A binder at this site has to satisfy two kinds of chemistry at once: a helical face of aromatic and aliphatic side chains, and a neighbouring cluster of arginines that are costly to strip of water without polar partners. The target is an HTH LytTR-type domain-containing protein from Bacteroidota, and the binder is a nanobody. All structures and changes in binding described here are predictions, not measurements.

Target sequence: MNIARTSIKVRDRRGRAVTISAKQILFFEGWSNYSRIFLSKQNGFVSSYTLKEQQEYHPSFWRISRSHLVNPEHIVQMDLHDMHNSWVELSDETRLPVSRRRVKSIVTLSKYFNLALA

Starting nanobody: EVQLVESGGGLVKPGGSLRLSCAASGFDVSVHLMAWFRQAPGKEREFVSAITWGGSTKYARSVKGRFTISRDNAKNSLYLQMNSLRAEDTAVYYCAAIIPDNSDEYLSVKKYWGQGTLVTVSS

Modelled complex:
């Protein structure tokens, strides 16, 4: 059964409920037993879901490291030739490292994603 | 069980149009990377077009401006509108779902393919 979600409900800093579209999310970051949801460098929310749970709800996102689950729609640039210094850059200029074990798969995924951009 | 079933192939004259369809079952086309590939006789399978779950579209240079990928989330279906067809577009066209298989230790890529639908452009 597909449990993918297209929107999520969070609370802002004032405790007000906000519904955000999964399309707006740049990345999730693991944080202890929780995760953070970033719409930009300056606009994030705390979620009670772990990063592992977030990847189950967002199966199209790429788990680029133990700490980060990234929306490929927001990747604007990447450097994957040195596995010890690989990263993706997001639309808000945030750069996130890609772990060594995941570099090959990110290269593979990016080929399908980027073939038309050249 | 994941299934992708292509349809809409056939014989068409150069300059003509065809619309390919891909009915998906066992998963939701709206939340995955969906793509069209094609394979001409004696050639390797090549990328044609893709649409992301967010709606961004990608095209191979050889088809850009002539082909349009789209999807209908309510029908769980993917489409390829092919205009201004040329003899070199003759191929079996395949629908594909390209899915990251995330884990804590590594990332892998799952690819699901349909059976294909033949497009013949007769000059």
């Amino acid at each position: 059964m597909n449990i993918a979600r297209t929107s999520i409900k969070v609370r802002d800093r004032r405790g007000r409920a906000v519904t955000i579209s999964a399309k707006q999310i740049l990345f999730f970051e693991g944080w202890s037993n929780y995760s953070r949801i970033f719409l930009s460098k300056q606009n994030g929310f705390v979620s009670s879901y772990t990063l592992k749970e977030q990847q189950e709800y967002h199966p199209s996102f790429w788990r680029i490291s133990r700490s980060h689950l990234v929306n490929p729609e927001h990747i604007v640039q990447m450097d994957l030739h040195d596995m010890h210094n690989s990263w993706v850059e997001l639309s808000d200029e945030t750069r996130l490292p890609v772990s060594r074990r995941r570099v090959k798969s990110i290269v593979t995924l990016s080929k399908y994603f980027n073939l038309a951009l050249a | 069980e994941v299934q992708l079933v292509e349809s809409g192939g056939g014989l068409v004259k150069p300059g003509g149009s065809l619309r390919l369809s891909c009915a998906a079952s066992g998963f939701d086309v709206s939340v995955h990377l969906m793509a069209w590939f094609r394979q001409a006789p004696g050639k390797e399978r090549e990328f044609v077009s893709a649409i992301t779950w967010g709606g961004s579209t990608k095209y191979a240079r050889s088809v850009k401006g002539r082909f349009t990928i789209s999807r209908d989330n309510a029908k769980n279906s993917l489409y390829l509108q092919m205009n201004s067809l040329r003899a070199e577009d003759t191929a079996v066209y395949y629908c594909a779902a390209i899915i990251p298989d995330n884990s804590d230790e590594y990332l892998s890529v799952k690819k699901y393919w349909g059976q294909g639908t033949l497009v013949t452009v007769s000059s």

Residues are numbered sequentially along each chain, not by an antibody scheme. All substitutions are in the binder, and each variant is built on and compared with the baseline, the best design so far.

The first variant combines A50I and Y59S in CDR2 with D104S and S108W in CDR3. A50 and Y59 have no stable contacts and S108 only grazes target S105, whereas D104 forms a salt bridge with target R63 and a backbone hydrogen bond to target R102. Predicted affinity is far lower. No reliable pose emerges; losing the salt bridge is a plausible cause, but the four effects cannot be separated.

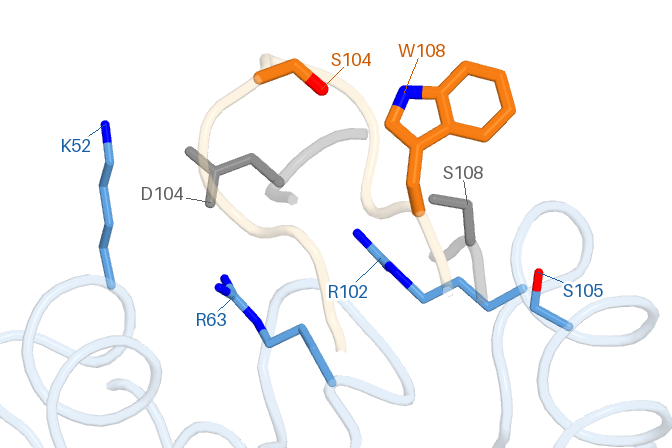
D104S and S108W, overlaid on the baseline pose near target K52, R63, R102 and S105, with old side chains gray, new ones orange and target residues blue. Only one of the repeated predictions is pictured each time, with dashes for its possible hydrogen bonds; the discussion ignores those that don't recur across predictions.

H32N replaces a CDR1 histidine that rests against target P59. The variant is predicted to bind more weakly. Its placement is uncertain, but a small amide probably covers the proline less well than a ring does.

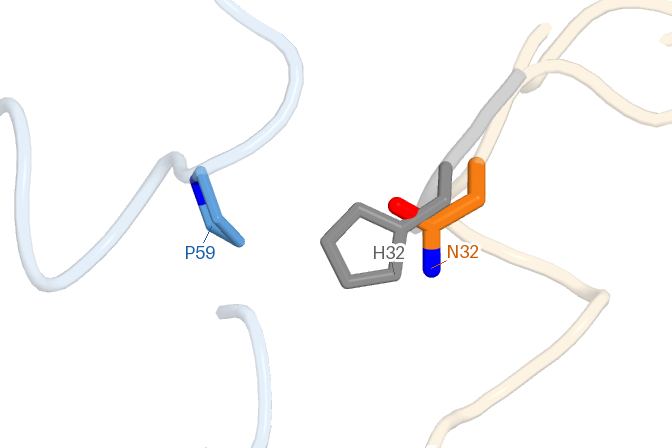
H32N beside target P59.

H32D, Y59V, P100M and E105Q are made together. H32 contacts target P59, and P100 lies against target S60, W62 and L109; Y59 has no steady partner, and E105 only brushes target R66, R101 and R102. The predicted effect is strongly negative. The new contacts are unresolved, though replacing proline may cost both a close fit and CDR3 rigidity.

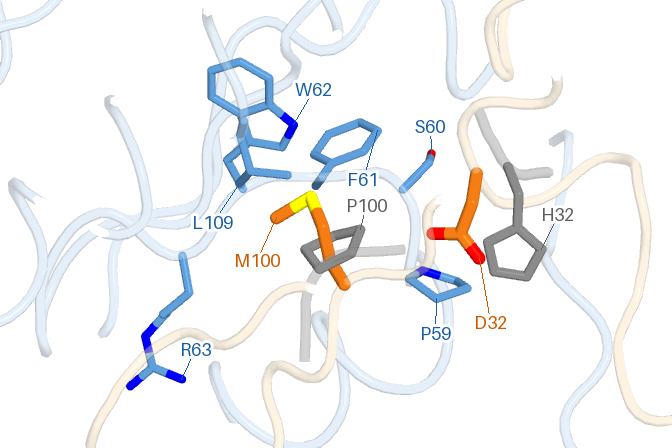
P100M and H32D near target P59, S60, W62 and L109.

I98W changes a CDR3 isoleucine that sits against target Y112. It is predicted to destabilize the complex greatly. The tryptophan cannot be placed with confidence, and may be too large for the space beside the target helix.

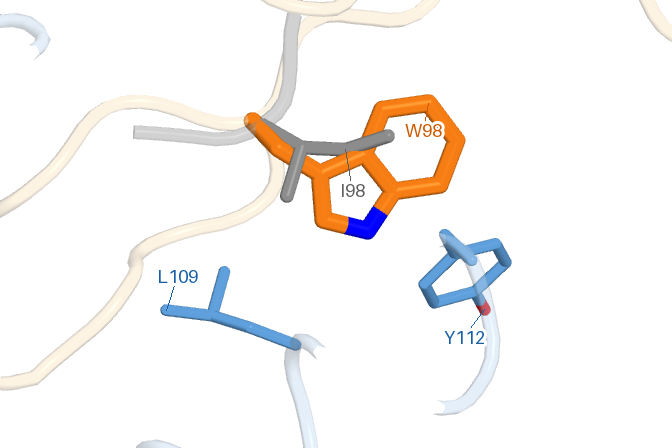
I98W with target L109 and Y112.

In CDR1, D28H alters a residue without lasting contacts, and V31N one that touches target A4 and P59. Predicted affinity is essentially unchanged, and the baseline stays. H28 hydrogen-bonds to the backbone of target M1, N31 to that of target N2 and A4, and both touch target I3, while binder W53 loses contact with target K23. The new bonds may merely repay the cost of taking polar groups out of water.

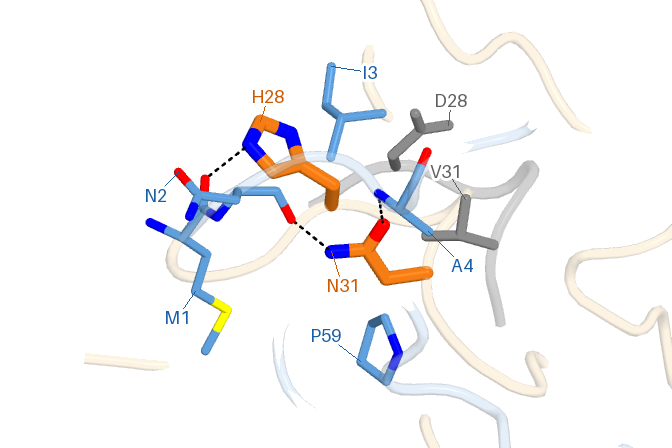
V31N and D28H near target M1, N2, I3, A4 and P59.

The next variant carries G55A, S103D, D104P and Y106T. S103 and D104 make backbone hydrogen bonds to target R102, and D104 also pairs with target R63; Y106 skims R102, and G55 has no stable contact. It is expected to be a weaker binder. No dependable pose is available, but proline removes a charge and restricts the backbone, which could disturb this polar stretch.

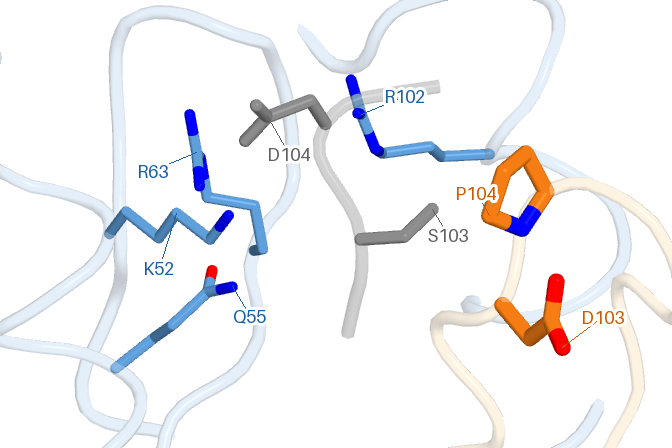
D104P and S103D, overlaid on the baseline pose near target K52, Q55, R63 and R102.

S103W and Y106D alter two neighbours of target R102, the first bonded through the backbone and the second in marginal contact. Predicted affinity is lower. The bound geometry is unclear and so is the cause, although adding an acid near the arginines is evidently not sufficient in this pairing.

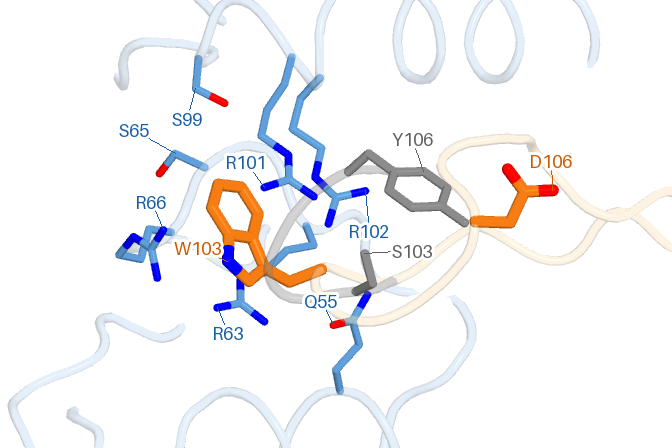
S103W and Y106D near target R63, R66, R101 and R102.

K111E reverses the charge of a CDR3 residue lying against target Y112. The variant is predicted to bind more tightly and becomes the baseline. E111 keeps that contact and adds a hydrogen bond to the tyrosine, while binder N102 gains contact with target Q55. A carboxylate is a good acceptor for a phenolic hydroxyl, and may also suit this basic target better than lysine.

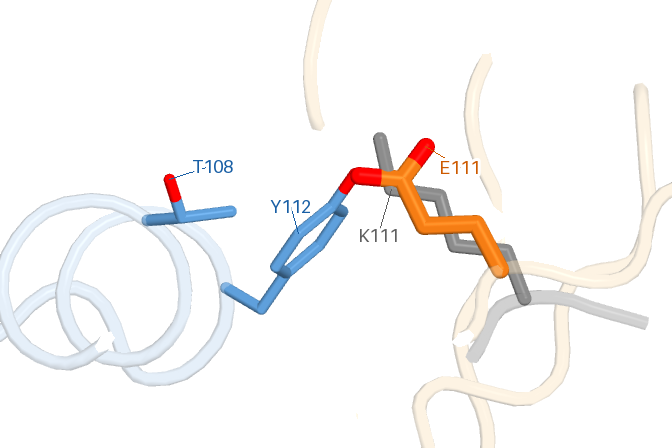
K111E with target T108 and Y112.

I98Y again replaces the isoleucine next to target Y112. Binding is predicted to be far weaker. No trustworthy pose results, but the similar outcomes for tyrosine and tryptophan suggest that this position lacks room for a large aromatic group.

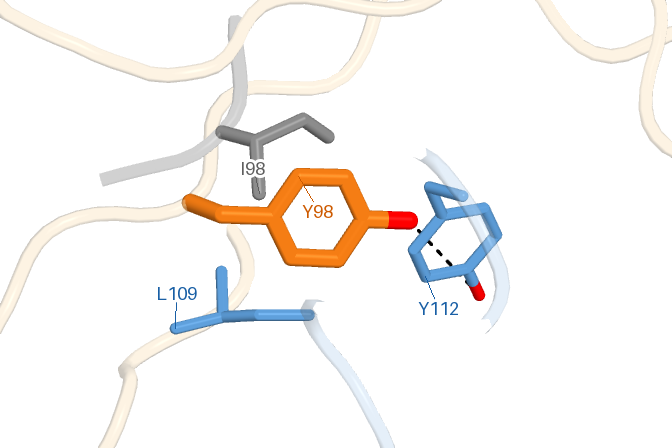
I98Y with target L109 and Y112.

Y106G is paired with S108D. In the current baseline, Y106 makes a backbone hydrogen bond to target R102, and S108 hardly reaches target S105. The pair is predicted to destabilize the complex severely. The contacts cannot be assigned; glycine may loosen the loop that presents its backbone to the arginine.

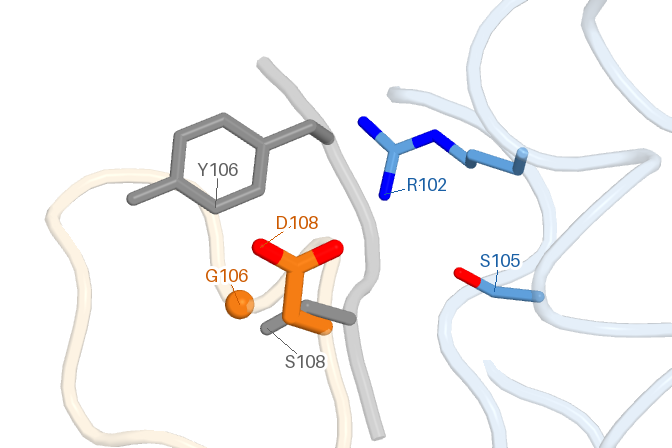
Y106G and S108D, overlaid on the baseline pose near target R102 and S105.

Another variant combines D28T, H32F, W53S and S108D. H32 touches target P59, and W53 in CDR2 covers target A22, K23, S60 and F61, while D28 and S108 make little or no contact. Predicted affinity is higher, and all four substitutions are carried forward. F32 reaches target S60 as well as P59, but S53 gives up most of the tryptophan's contacts, T28 and D108 add none, and binder S56 loses its hydrogen bond to target E73. Phenylalanine against proline may help, yet the contacts do not fully explain the gain. The presence of S108D here hints that Y106G drove the preceding loss.

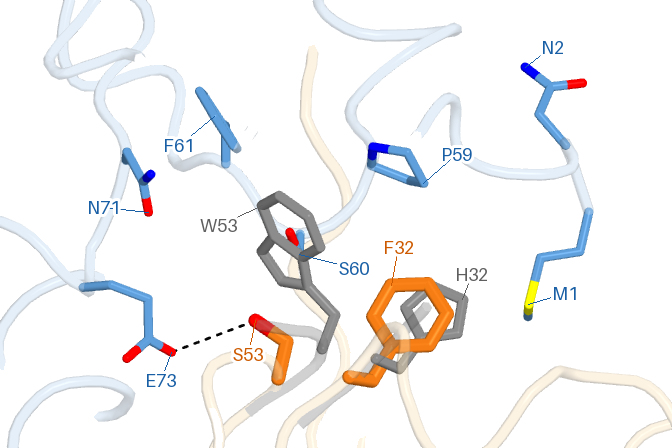
W53S and H32F near target P59, S60, F61 and E73.

D101L and D104E change two CDR3 aspartates, the first without a steady partner and the second salt-bridged to target R63. The predicted effect is positive, and both enter the baseline. E104 keeps the backbone bond to target R102 but now lies along target R66 and pairs with it; L101 makes no stable contact. Binder S53, S56 and N102 gain hydrogen bonds to target S60, E73 and Q55, respectively, while F32 leaves target S60. Either substitution could be helping the loops settle.

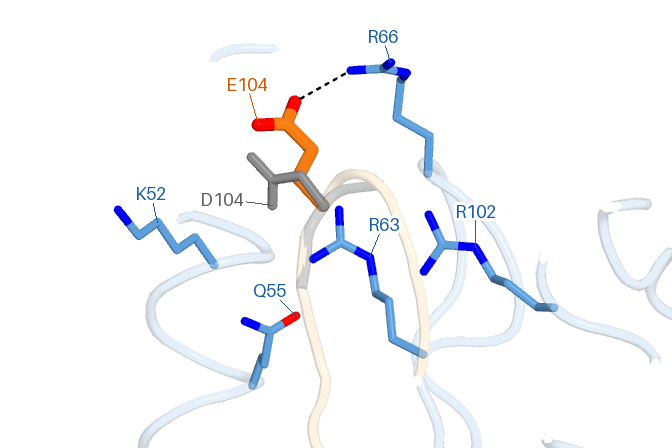
D104E among target K52, Q55, R63, R66 and R102.

F27Y, T28F, T52H and E111F are introduced together. F27 and T28 graze target N2; T52 hydrogen-bonds to target E73 and touches target F113; E111 hydrogen-bonds to target Y112. The predicted effect is about neutral, so none is kept. H52 trades its bond to E73 for one to the backbone of target Y112, F28 meets target I3, and F111 lies against target T108 and Y112 without a hydrogen bond. Gains here and at binder F47, T57 and K58 appear to be offset by losses, including some at binder V31, F32 and S53.

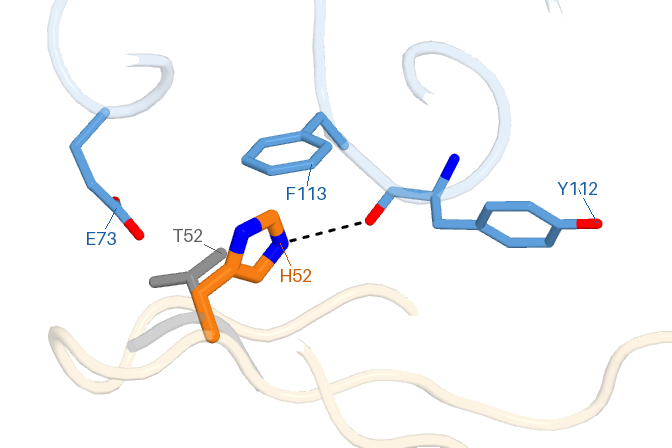
T52H with target E73, Y112 and F113.

V109W enlarges a CDR3 valine seated against target S105, T108 and L109. The variant is expected to be a much weaker binder. Tryptophan touches the same residues and binder L107 gains target L109, but binder P100 loses that leucine and Y106 loses its backbone bond to target R102. The extra bulk probably displaces the surrounding loop.

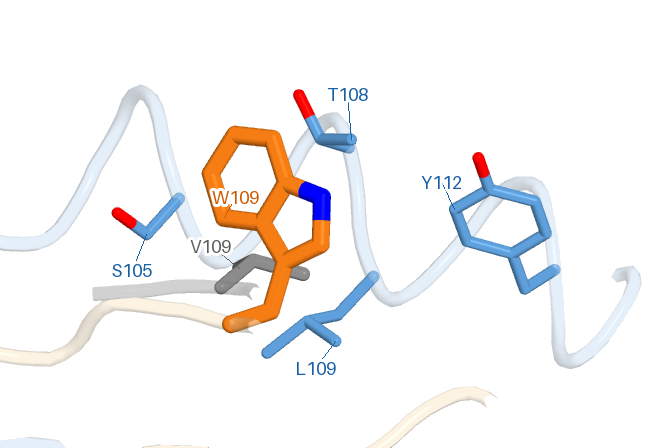
V109W against target S105, T108, L109 and Y112.

E104D shortens the acid paired with target R66. Predicted affinity is about the same, and the baseline keeps E104. The aspartate returns to target R63 and retains the backbone bond to target R102, while binder N102 loses its bond to target Q55 and its contact with target W62. Either acid seems adequate, which suggests that D101L contributed to the earlier gain, for reasons its contacts do not reveal.

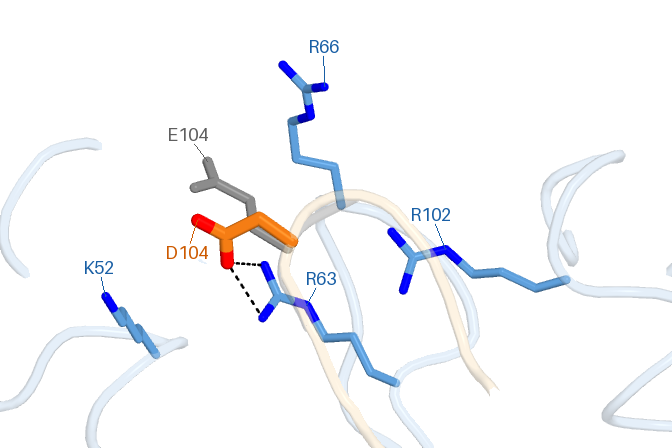
E104D among target K52, R63, R66 and R102.

The best design overall carries D28T, H32F, W53S, D101L, D104E, S108D and K111E, and is predicted, with a confident pose, to bind far more tightly than the starting nanobody.

Final sequence: EVQLVESGGGLVKPGGSLRLSCAASGFTVSVFLMAWFRQAPGKEREFVSAITSGGSTKYARSVKGRFTISRDNAKNSLYLQMNSLRAEDTAVYYCAAIIPLNSEEYLDVKEYWGQGTLVTVSS

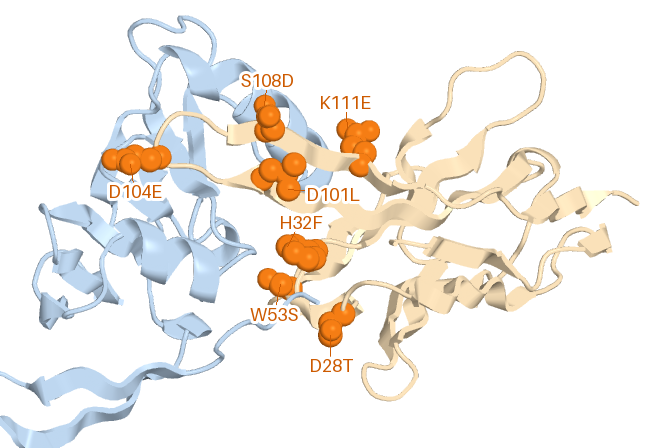
The final complex, with the target pale blue, the binder pale orange and the side chains that differ from the start as orange spheres.

The predictions favor a binder that meets the target's helical face with compact nonpolar side chains: I98 against target Y112, P100 against target W62 and L109, and L107 and V109 along the helix. Binder L33 and F37 also flank target Y112, and glutamate is preferred to lysine at binder position 111, where it accepts a hydrogen bond. Toward the arginines, the favored designs keep an acid at 104, paired with target R63 or R66, and a CDR3 backbone bonded to target R102, with N102 holding the target backbone nearby. At the edges, they place a ring at 32 against target P59 and small polar CDR2 residues near target S60 and E73; tryptophan at 53 is dispensable. The clearest changes to avoid are large aromatics at 98, tryptophan at 109 and asparagine at 32. Replacing P100 or Y106, or removing the acid at 104, also looks unfavorable, although that evidence comes only from combined substitutions.